How do you cover a mostly helical surface where greasy side chains sit among charged and polar ones, without leaving a polar group stranded from water? That is the problem posed by this site on an AcrR-family DNA-binding transcriptional regulator from Eubacteriales.

Target: MKTRDKIVIAALDLFSVGGYSRVSVKDIAAAVGIKDASLYKHFKGKAAIFNTIVTEMGERMAEMSHRLSLPDANETNATSFYAALNADTLVALSRQVFLFYWKDDFAAKYRRMLSMEQFYNPEVCAIYRKTFMSDALEYQTTVFAQLIQCGAFIPGDPQVMAMNFYAPIFLLLSRYDGFPEKEAEALALLDAQVREFYRIYRRGTDTQHNTKASGL

Starting minibinder, 93 residues: SYFLLALAILGPMPPKSAFRFYSRLFEKSADDPEERERVLTNMAQYILFYAARNGISDSEDSVRALLYELADEDEDPEEFIEEVLKVIRRLKQ

In silico complex, binder last:
Amino acid sequence: MKTRDKIVIAALDLFSVGGYSRVSVKDIAAAVGIKDASLYKHFKGKAAIFNTIVTEMGERMAEMSHRLSLPDANETNATSFYAALNADTLVALSRQVFLFYWKDDFAAKYRRMLSMEQFYNPEVCAIYRKTFMSDALEYQTTVFAQLIQCGAFIPGDPQVMAMNFYAPIFLLLSRYDGFPEKEAEALALLDAQVREFYRIYRRGTDTQHNTKASGL
Amino acid sequence: SYFLLALAILGPMPPKSAFRFYSRLFEKSADDPEERERVLTNMAQYILFYAARNGISDSEDSVRALLYELADEDEDPEEFIEEVLKVIRRLKQ
Repeated sequence: MKTRDKIVIAALDLFSVGGYSRVSVKDIAAAVGIKDASLYKHFKGKAAIFNTIVTEMGERMAEMSHRLSLPDANETNATSFYAALNADTLVALSRQVFLFYWKDDFAAKYRRMLSMEQFYNPEVCAIYRKTFMSDALEYQTTVFAQLIQCGAFIPGDPQVMAMNFYAPIFLLLSRYDGFPEKEAEALALLDAQVREFYRIYRRGTDTQHNTKASGL
Repeated sequence: SYFLLALAILGPMPPKSAFRFYSRLFEKSADDPEERERVLTNMAQYILFYAARNGISDSEDSVRALLYELADEDEDPEEFIEEVLKVIRRLKQ
């Protein structure tokens, strides 16, 4: 592993425990086992290291969303994809994203760093609020509007649907963050919440289909 | 594809991060046509979704300008960008 990468990982580790404001360049250099001067060969300061963490997280999110597309076979348009959407697919995607933000070493530390520092640093507050509050809901609103338009979901307000989807998942993440040993319990509640969301909002046109779903 | 749904559930990522990830994966996938097509399709879907969310026209000229803005000047981005634009043309048909 390159020294630059060691610096980024060590900084994220320290930021996720002590907070961005309390961690110095000297603390980071000591954690890597290098002199301050050697760290400055790679980064102009703590802010440059933080910006690199943000960029690295963005690339990890791109990789994750790319990996999540792998089960999708031979779809050629949005209408065909949304007609094939089902509860198991939505649960599978939600599970993987939930575990990413909870259990992936980098993503979990990144989320905790932002959450911890949000009240002390306006720049961090802006990133946290944009990522986990405003833009997440706006992205989901856009997709749920498409699901309504194509007939996969019942008519309704896609912004409210996004809130009803996201808020319980966000609650579960916050609830279980301090209790990593309760993974089976957390995933059972997540599954139940996502399946109930899908059952409520999916467009049902066949009593036989609804009977089979309720028989599970 | 599930990519847009996964993107929506995962949350927003900076467009420069997406471009950098996919341009590198495009280079690494030279010998894997199936993966290359997935890379191009996912980047095309991402950039169109990003353009729509930010009030940017989805015209070819506007999307080309956006992709070049996201490219690193030290890279050779023309092949990747033009291949993404070919996929966008197909998606719009």

Every structure and binding change here is computed, not measured. Mutations are always in the binder, and each trial is compared with the parent, the best design so far.

Trial 1 combines Pro14Lys and Phe49Tyr. Loop residue Pro14 grazes target Gly58, while Phe49 in helix 3 rests on target Tyr139 and Thr142. Once both are introduced, the binder is predicted to become much weaker. Tyr49 keeps those contacts and Lys14 only brushes target Val54. Binder Arg53 pairs with target Asp135 but approaches the like-charged Lys130. Repulsion or a floppier loop could be responsible, and the parent stays.

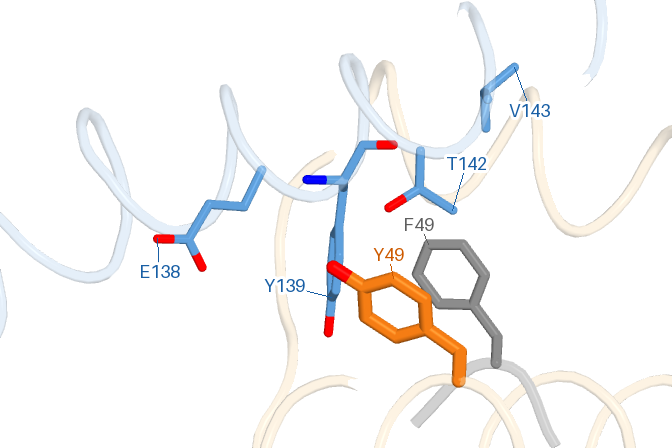
Phe49Tyr beside target Tyr139 and Thr142, with the old side chain gray, the new one orange and target residues blue. The close-ups each come from a single predicted structure, whose polar contacts are dashed; a bond that most other predictions lack is treated as absent in the text.

Trial 2 pairs Tyr2Phe with Met13Trp. Tyr2 hydrogen-bonds to target Thr89, and loop residue Met13 lies against target Met61 and Ala62. The way I see it, the pair is a predicted loss for binding. Phe2 loses the hydrogen bond but reaches target Ala84, while Trp13 adds target Gly58 and Ser65. Extra contacts evidently need not mean a better fit.

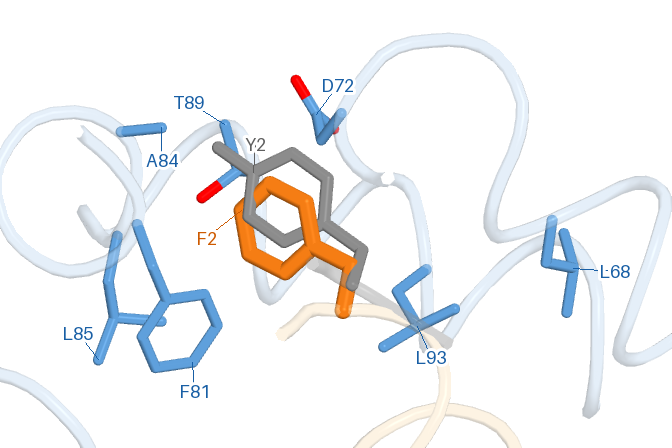
Tyr2Phe near target Phe81, Ala84 and Thr89.

Trial 3 makes Leu5Ile, Met13Lys and Arg24Val. On the target, Leu5 of helix 1 touches Phe81, Leu90 and Leu93, Met13 touches Met61 and Ala62, and Arg24 forms a salt bridge with Glu59. Predicted affinity afterward: sharply reduced. No reliable bound arrangement emerges, so contacts cannot explain the drop.

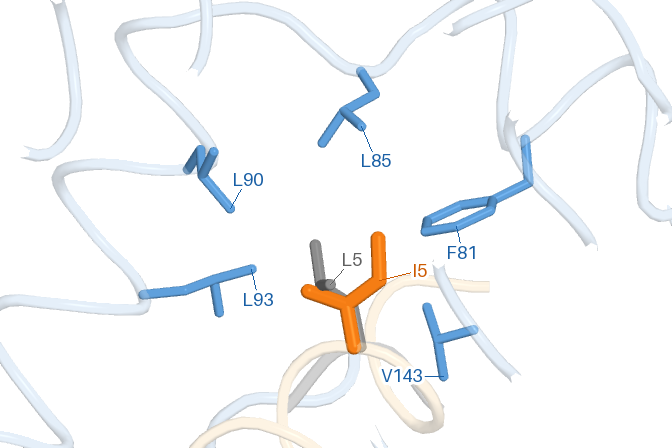
Leu5Ile with target Phe81, Leu90 and Leu93.

Trial 4 is Arg53Asn in helix 3, where the arginine touches target Tyr139 and pairs with Glu138. With this mutation, the binder is expected to bind more readily. Asn53 keeps Tyr139 and hydrogen-bonds to target Thr142, suggesting that a short, neutral amide suits this spot better than the salt bridge. This becomes the parent.

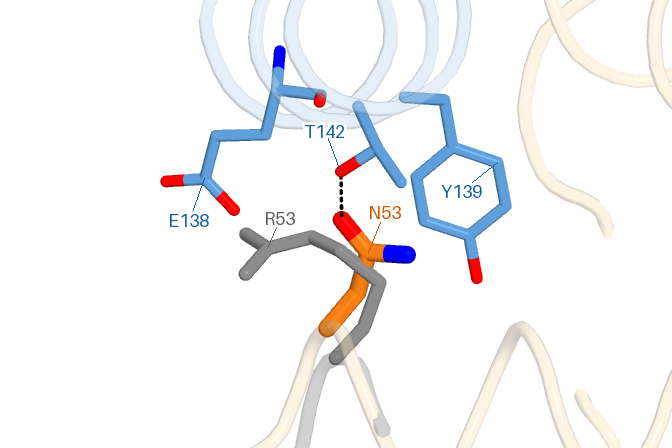
Arg53Asn beside target Glu138, Tyr139 and Thr142.

Trial 5 combines Tyr2Leu, Asn42Lys and Ala52Lys. Tyr2 now touches target Phe81, Thr89 and Leu93, Asn42 hydrogen-bonds to target His66 and Ser69, and Ala52 has no lasting contact. Modelled binding trails the parent's by far. On the target, Leu2 meets Ser69, Phe81 and Leu93, Lys42 keeps both partners, and Lys52 reaches Thr142. Binder Glu35 loses its hydrogen bond to His66, so Lys42 may be disturbing that polar network.

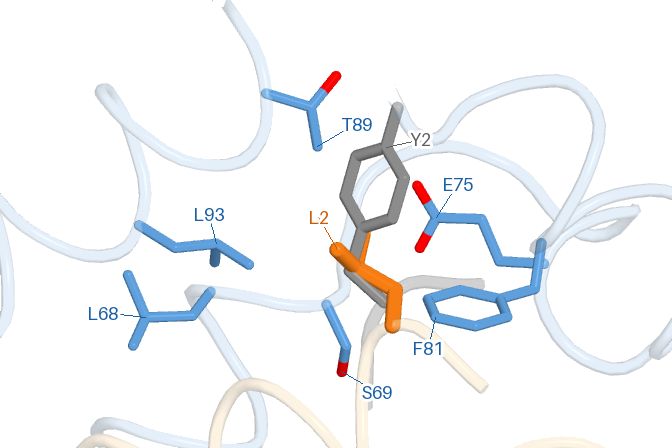
Tyr2Leu near target Ser69, Phe81 and Leu93.

Trial 6 pairs Ile9Leu with Tyr22Phe. Ile9 in helix 1 sits among target Leu93, Val97 and Phe165, and Tyr22 in helix 2 hydrogen-bonds to target His66. Once these are in, the binder becomes tighter in the prediction. Leu9 keeps the same neighbours, and Phe22 leans on His66 without the bond. Leucine's shape may fit the greasy pocket better, though neither mutation is isolated. Both carry forward.

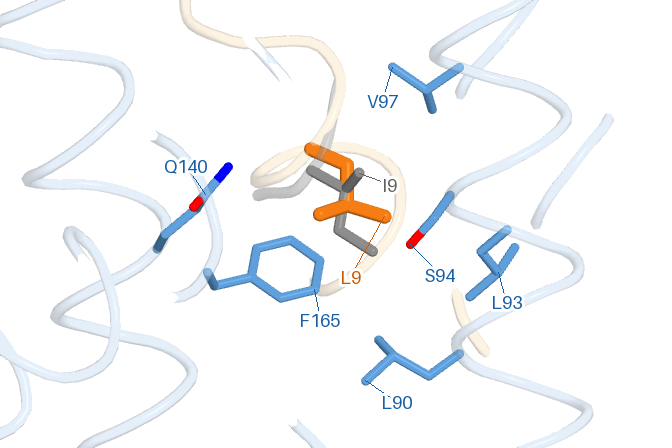
Ile9Leu among target Leu93, Val97 and Phe165.

Trial 7 makes Tyr2Leu, Ala6Val and Ser23Arg. Tyr2 touches target Thr89 and Leu93, Ala6 touches target Leu68, and Ser23 has no regular partner. I read the set as a predicted gain. Leu2 nestles against target Tyr82, Ala84, Leu85 and Leu93, with a backbone hydrogen bond to Phe81. Val6 adds target Ser65 and Leu93, while Arg23 stays unengaged. Fuller hydrophobic packing is a plausible reason, but the credit belongs to the set, and all three join the parent.

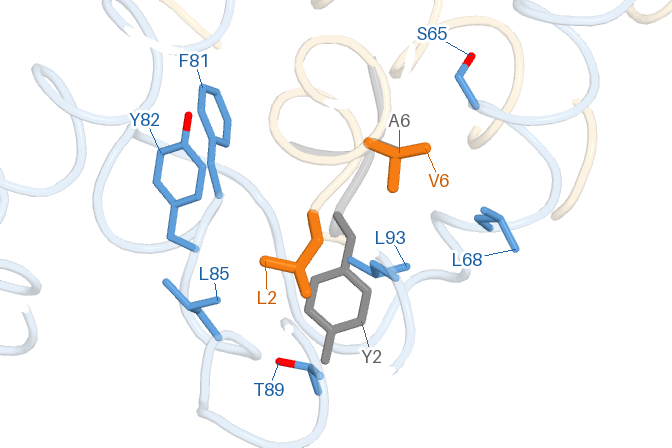
Tyr2Leu and Ala6Val with target Leu68, Phe81, Tyr82 and Leu93.

Trial 8 is Leu4His, at a helix 1 residue touching target Phe81. Computed affinity afterward: essentially unchanged, so the parent stays. His4 merely skims target Val143 and Gln146, and binder Ser1 lets go of target Ser69, Asp72 and Glu75. Apparently these lost contacts matter little.

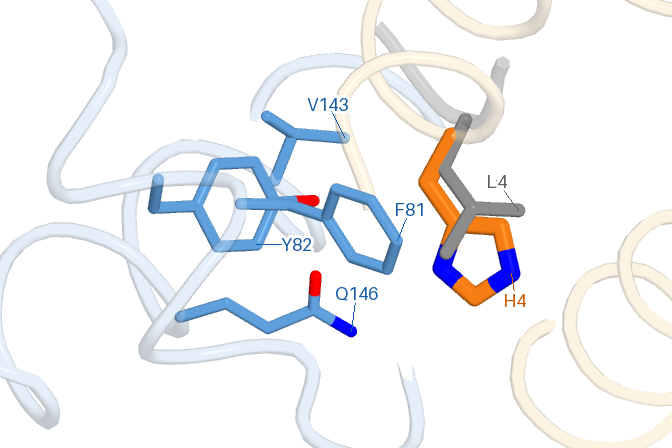
Leu4His near target Phe81, Val143 and Gln146.

Trial 9 is Pro12Gly. This loop proline fits against target Lys130, Thr131, Asp135, Ala136 and Tyr139. With glycine there, the binder is predicted to bind less readily. Gly12 only grazes target Met61 and Tyr139, so removing the ring probably costs both packing and loop stiffness.

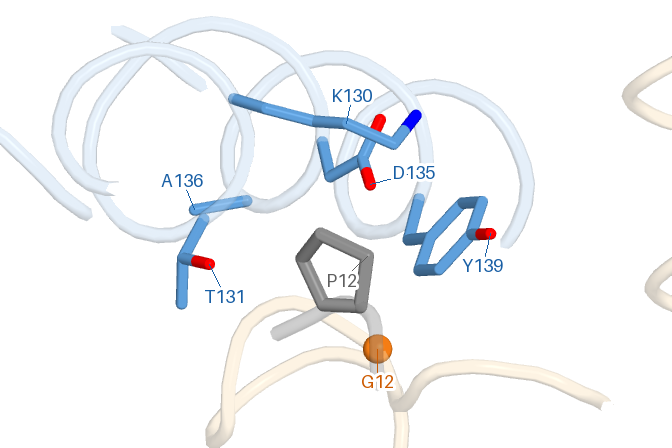
Pro12Gly beside target Thr131, Asp135 and Tyr139.

Trial 10 is Phe21Met in helix 2, where the ring covers target Ala62, Glu63 and His66. Predicted binding resembles that of the parent, which is retained. Met21 spans target Glu59, Ala62 and Glu63, so a flexible nonpolar chain seems an adequate substitute.

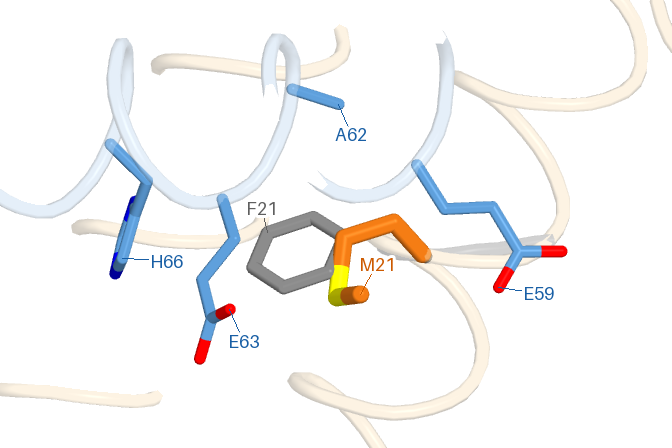
Phe21Met against target Glu59, Ala62, Glu63 and His66.

Trial 11 pairs Leu4Met with Leu7Ser. Leu4 touches target Phe81, and Leu7 brushes target Ser65 and Tyr139. Once both are introduced, the modelled binder becomes far weaker. Met4 hardly reaches target Val143, and Ser7 hydrogen-bonds to Ser65. Since position 4 tolerates histidine, I suspect the serine, which may destabilize helix 1.

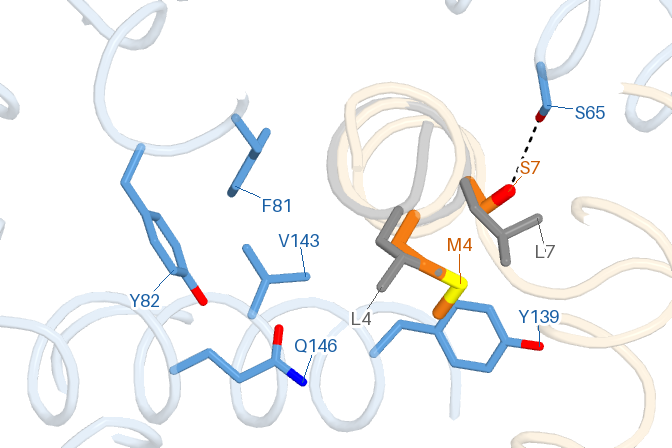
Leu4Met and Leu7Ser with target Ser65, Phe81, Tyr139 and Val143.

Trial 12 is Ala8Met in helix 1, where the alanine sits against target Tyr139, Gln140 and Val143. To my eye, this is a loss for predicted binding. Met8 reaches target Phe144 and Phe165 but gives up Tyr139, perhaps because its bulk shifts the helix.

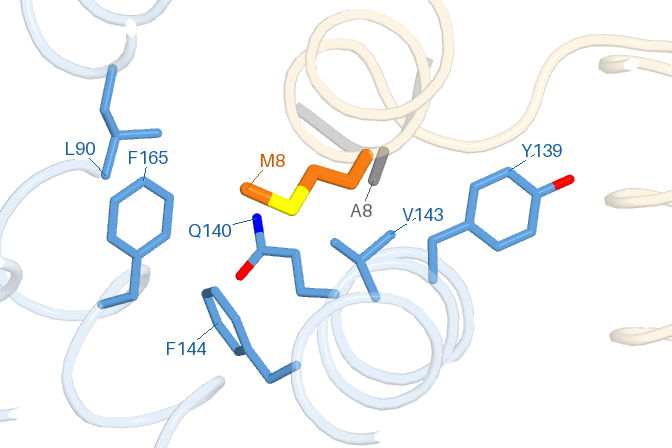
Ala8Met among target Tyr139, Gln140, Phe144 and Phe165.

Trial 13 is Met13Phe, returning to the loop over target Met61 and Ala62. Expected affinity afterward: about the same. Phe13 keeps both contacts and adds target Gly58, so there seems to be room for a ring but no reward. The parent keeps methionine.

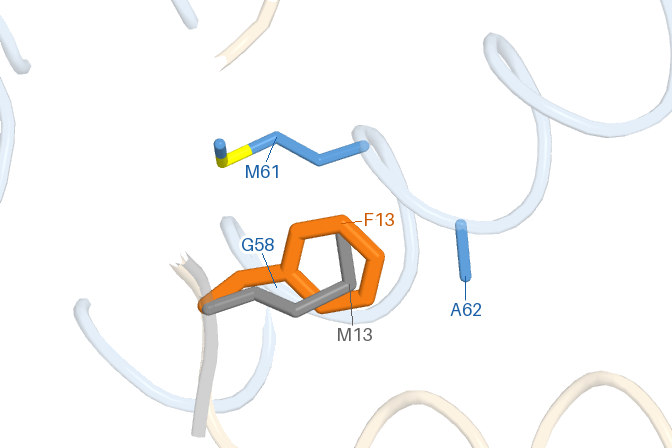
Met13Phe beside target Gly58, Met61 and Ala62.

Trial 14 combines Arg20Tyr and Val39Ile. Arg20 now only skims target Glu59, and Val39 in helix 3 touches target His66. Carrying both, the binder is predicted to bind less readily. Tyr20 finds no stable partner and Ile39 scarcely meets His66. Losing a positive charge near Glu59 may contribute.

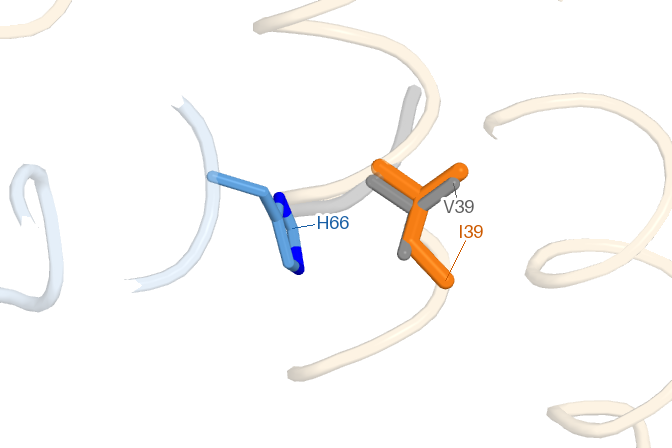
Val39Ile next to target His66.

Trial 15 pairs Ala8Phe with Gln45Glu. Ala8 meets target Tyr139, Gln140 and Val143, while Gln45 in helix 3 hydrogen-bonds to target Glu75 and touches Phe81. Computed binding falls far behind the parent's. Phe8 trades Tyr139 for target Phe144 and Phe165, as methionine does, and Glu45 disengages. Crowding at position 8 and repulsion from Glu75 are both plausible.

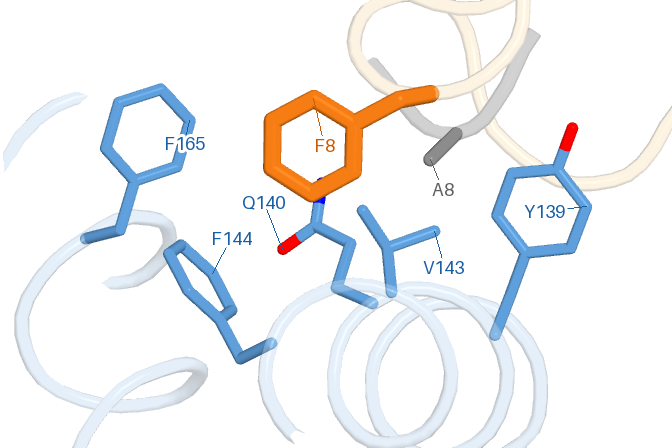
Ala8Phe among target Tyr139, Val143, Phe144 and Phe165.

Trial 16 is Val39Met, again at the valine touching target His66. Once it is introduced, the binder is predicted to be neither tighter nor weaker, and the parent stands. Met39 only brushes the histidine, suggesting that this contact is dispensable.

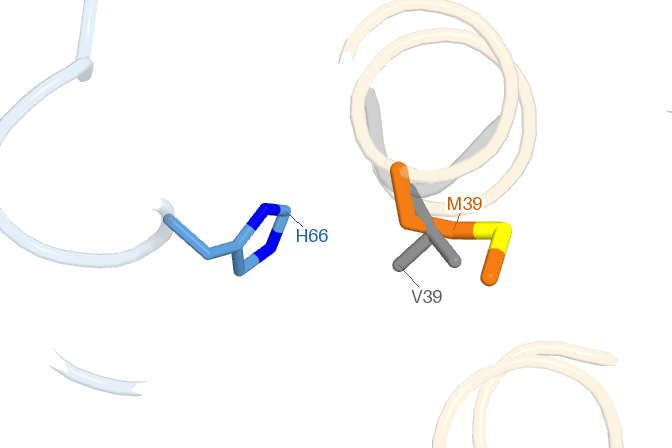
Val39Met next to target His66.

Trial 17 makes Leu9Val, Ala18Ser and Phe22Leu. On the target, Leu9 contacts Leu93, Val97 and Phe165, Ala18 grazes Ala62, and Phe22 rests on His66. As I see it, the set is a large predicted loss. Those contacts persist and Val9 adds target Ser94, so they explain little. The smaller side chains at 9 and 22 may fill their spaces less well.

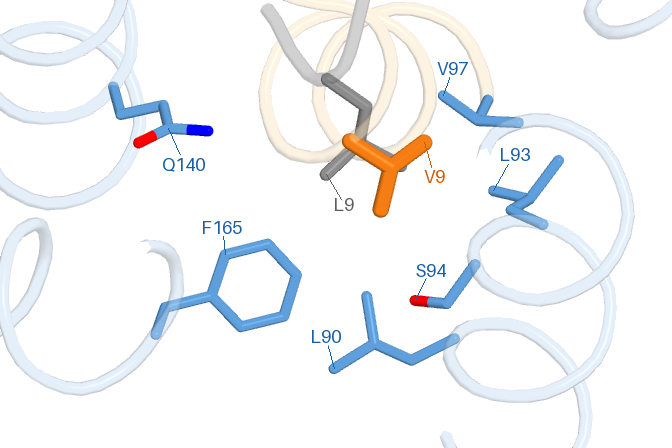
Leu9Val among target Leu93, Ser94, Val97 and Phe165.

The best design overall comes from trial 7. It carries Tyr2Leu, Ala6Val, Ile9Leu, Tyr22Phe, Ser23Arg and Arg53Asn, has a confidently modelled interface, and is predicted to bind far better than the start.

Final sequence: SLFLLVLALLGPMPPKSAFRFFRRLFEKSADDPEERERVLTNMAQYILFYAANNGISDSEDSVRALLYELADEDEDPEEFIEEVLKVIRRLKQ

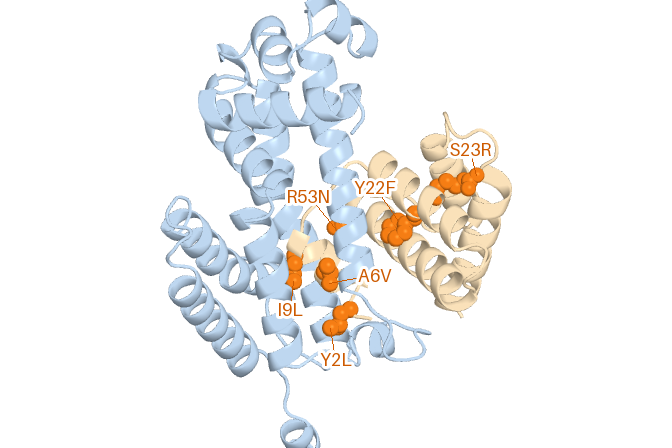
The final complex, with the target pale blue, the binder pale orange and side chains that differ from the start as orange spheres.

For this target, the predictions favor an aliphatic face in and just before binder helix 1: Leu2, Leu5, Val6 and Leu9 around target Leu93, with Leu10 (never varied) reaching target Val97 and Phe100. They also favor a small Ala8 and a rigid Pro12 beside target Tyr139. Around target His66, the preferred design places binder Phe22 alongside the hydrogen-bonding Glu35, Arg38 and Asn42. Neutral amides at binder positions 45 and 53 serve target Glu75 and Thr142, respectively. Binder positions 4, 13, 21 and 39 each tolerate a substitution without benefit.

The clearest things to avoid in the binder are bulk at 8 and glycine at 12. On the less certain evidence of combined mutations, the predictions also discourage serine at 7, valine at 9, lysine at 42 and an acid at 45.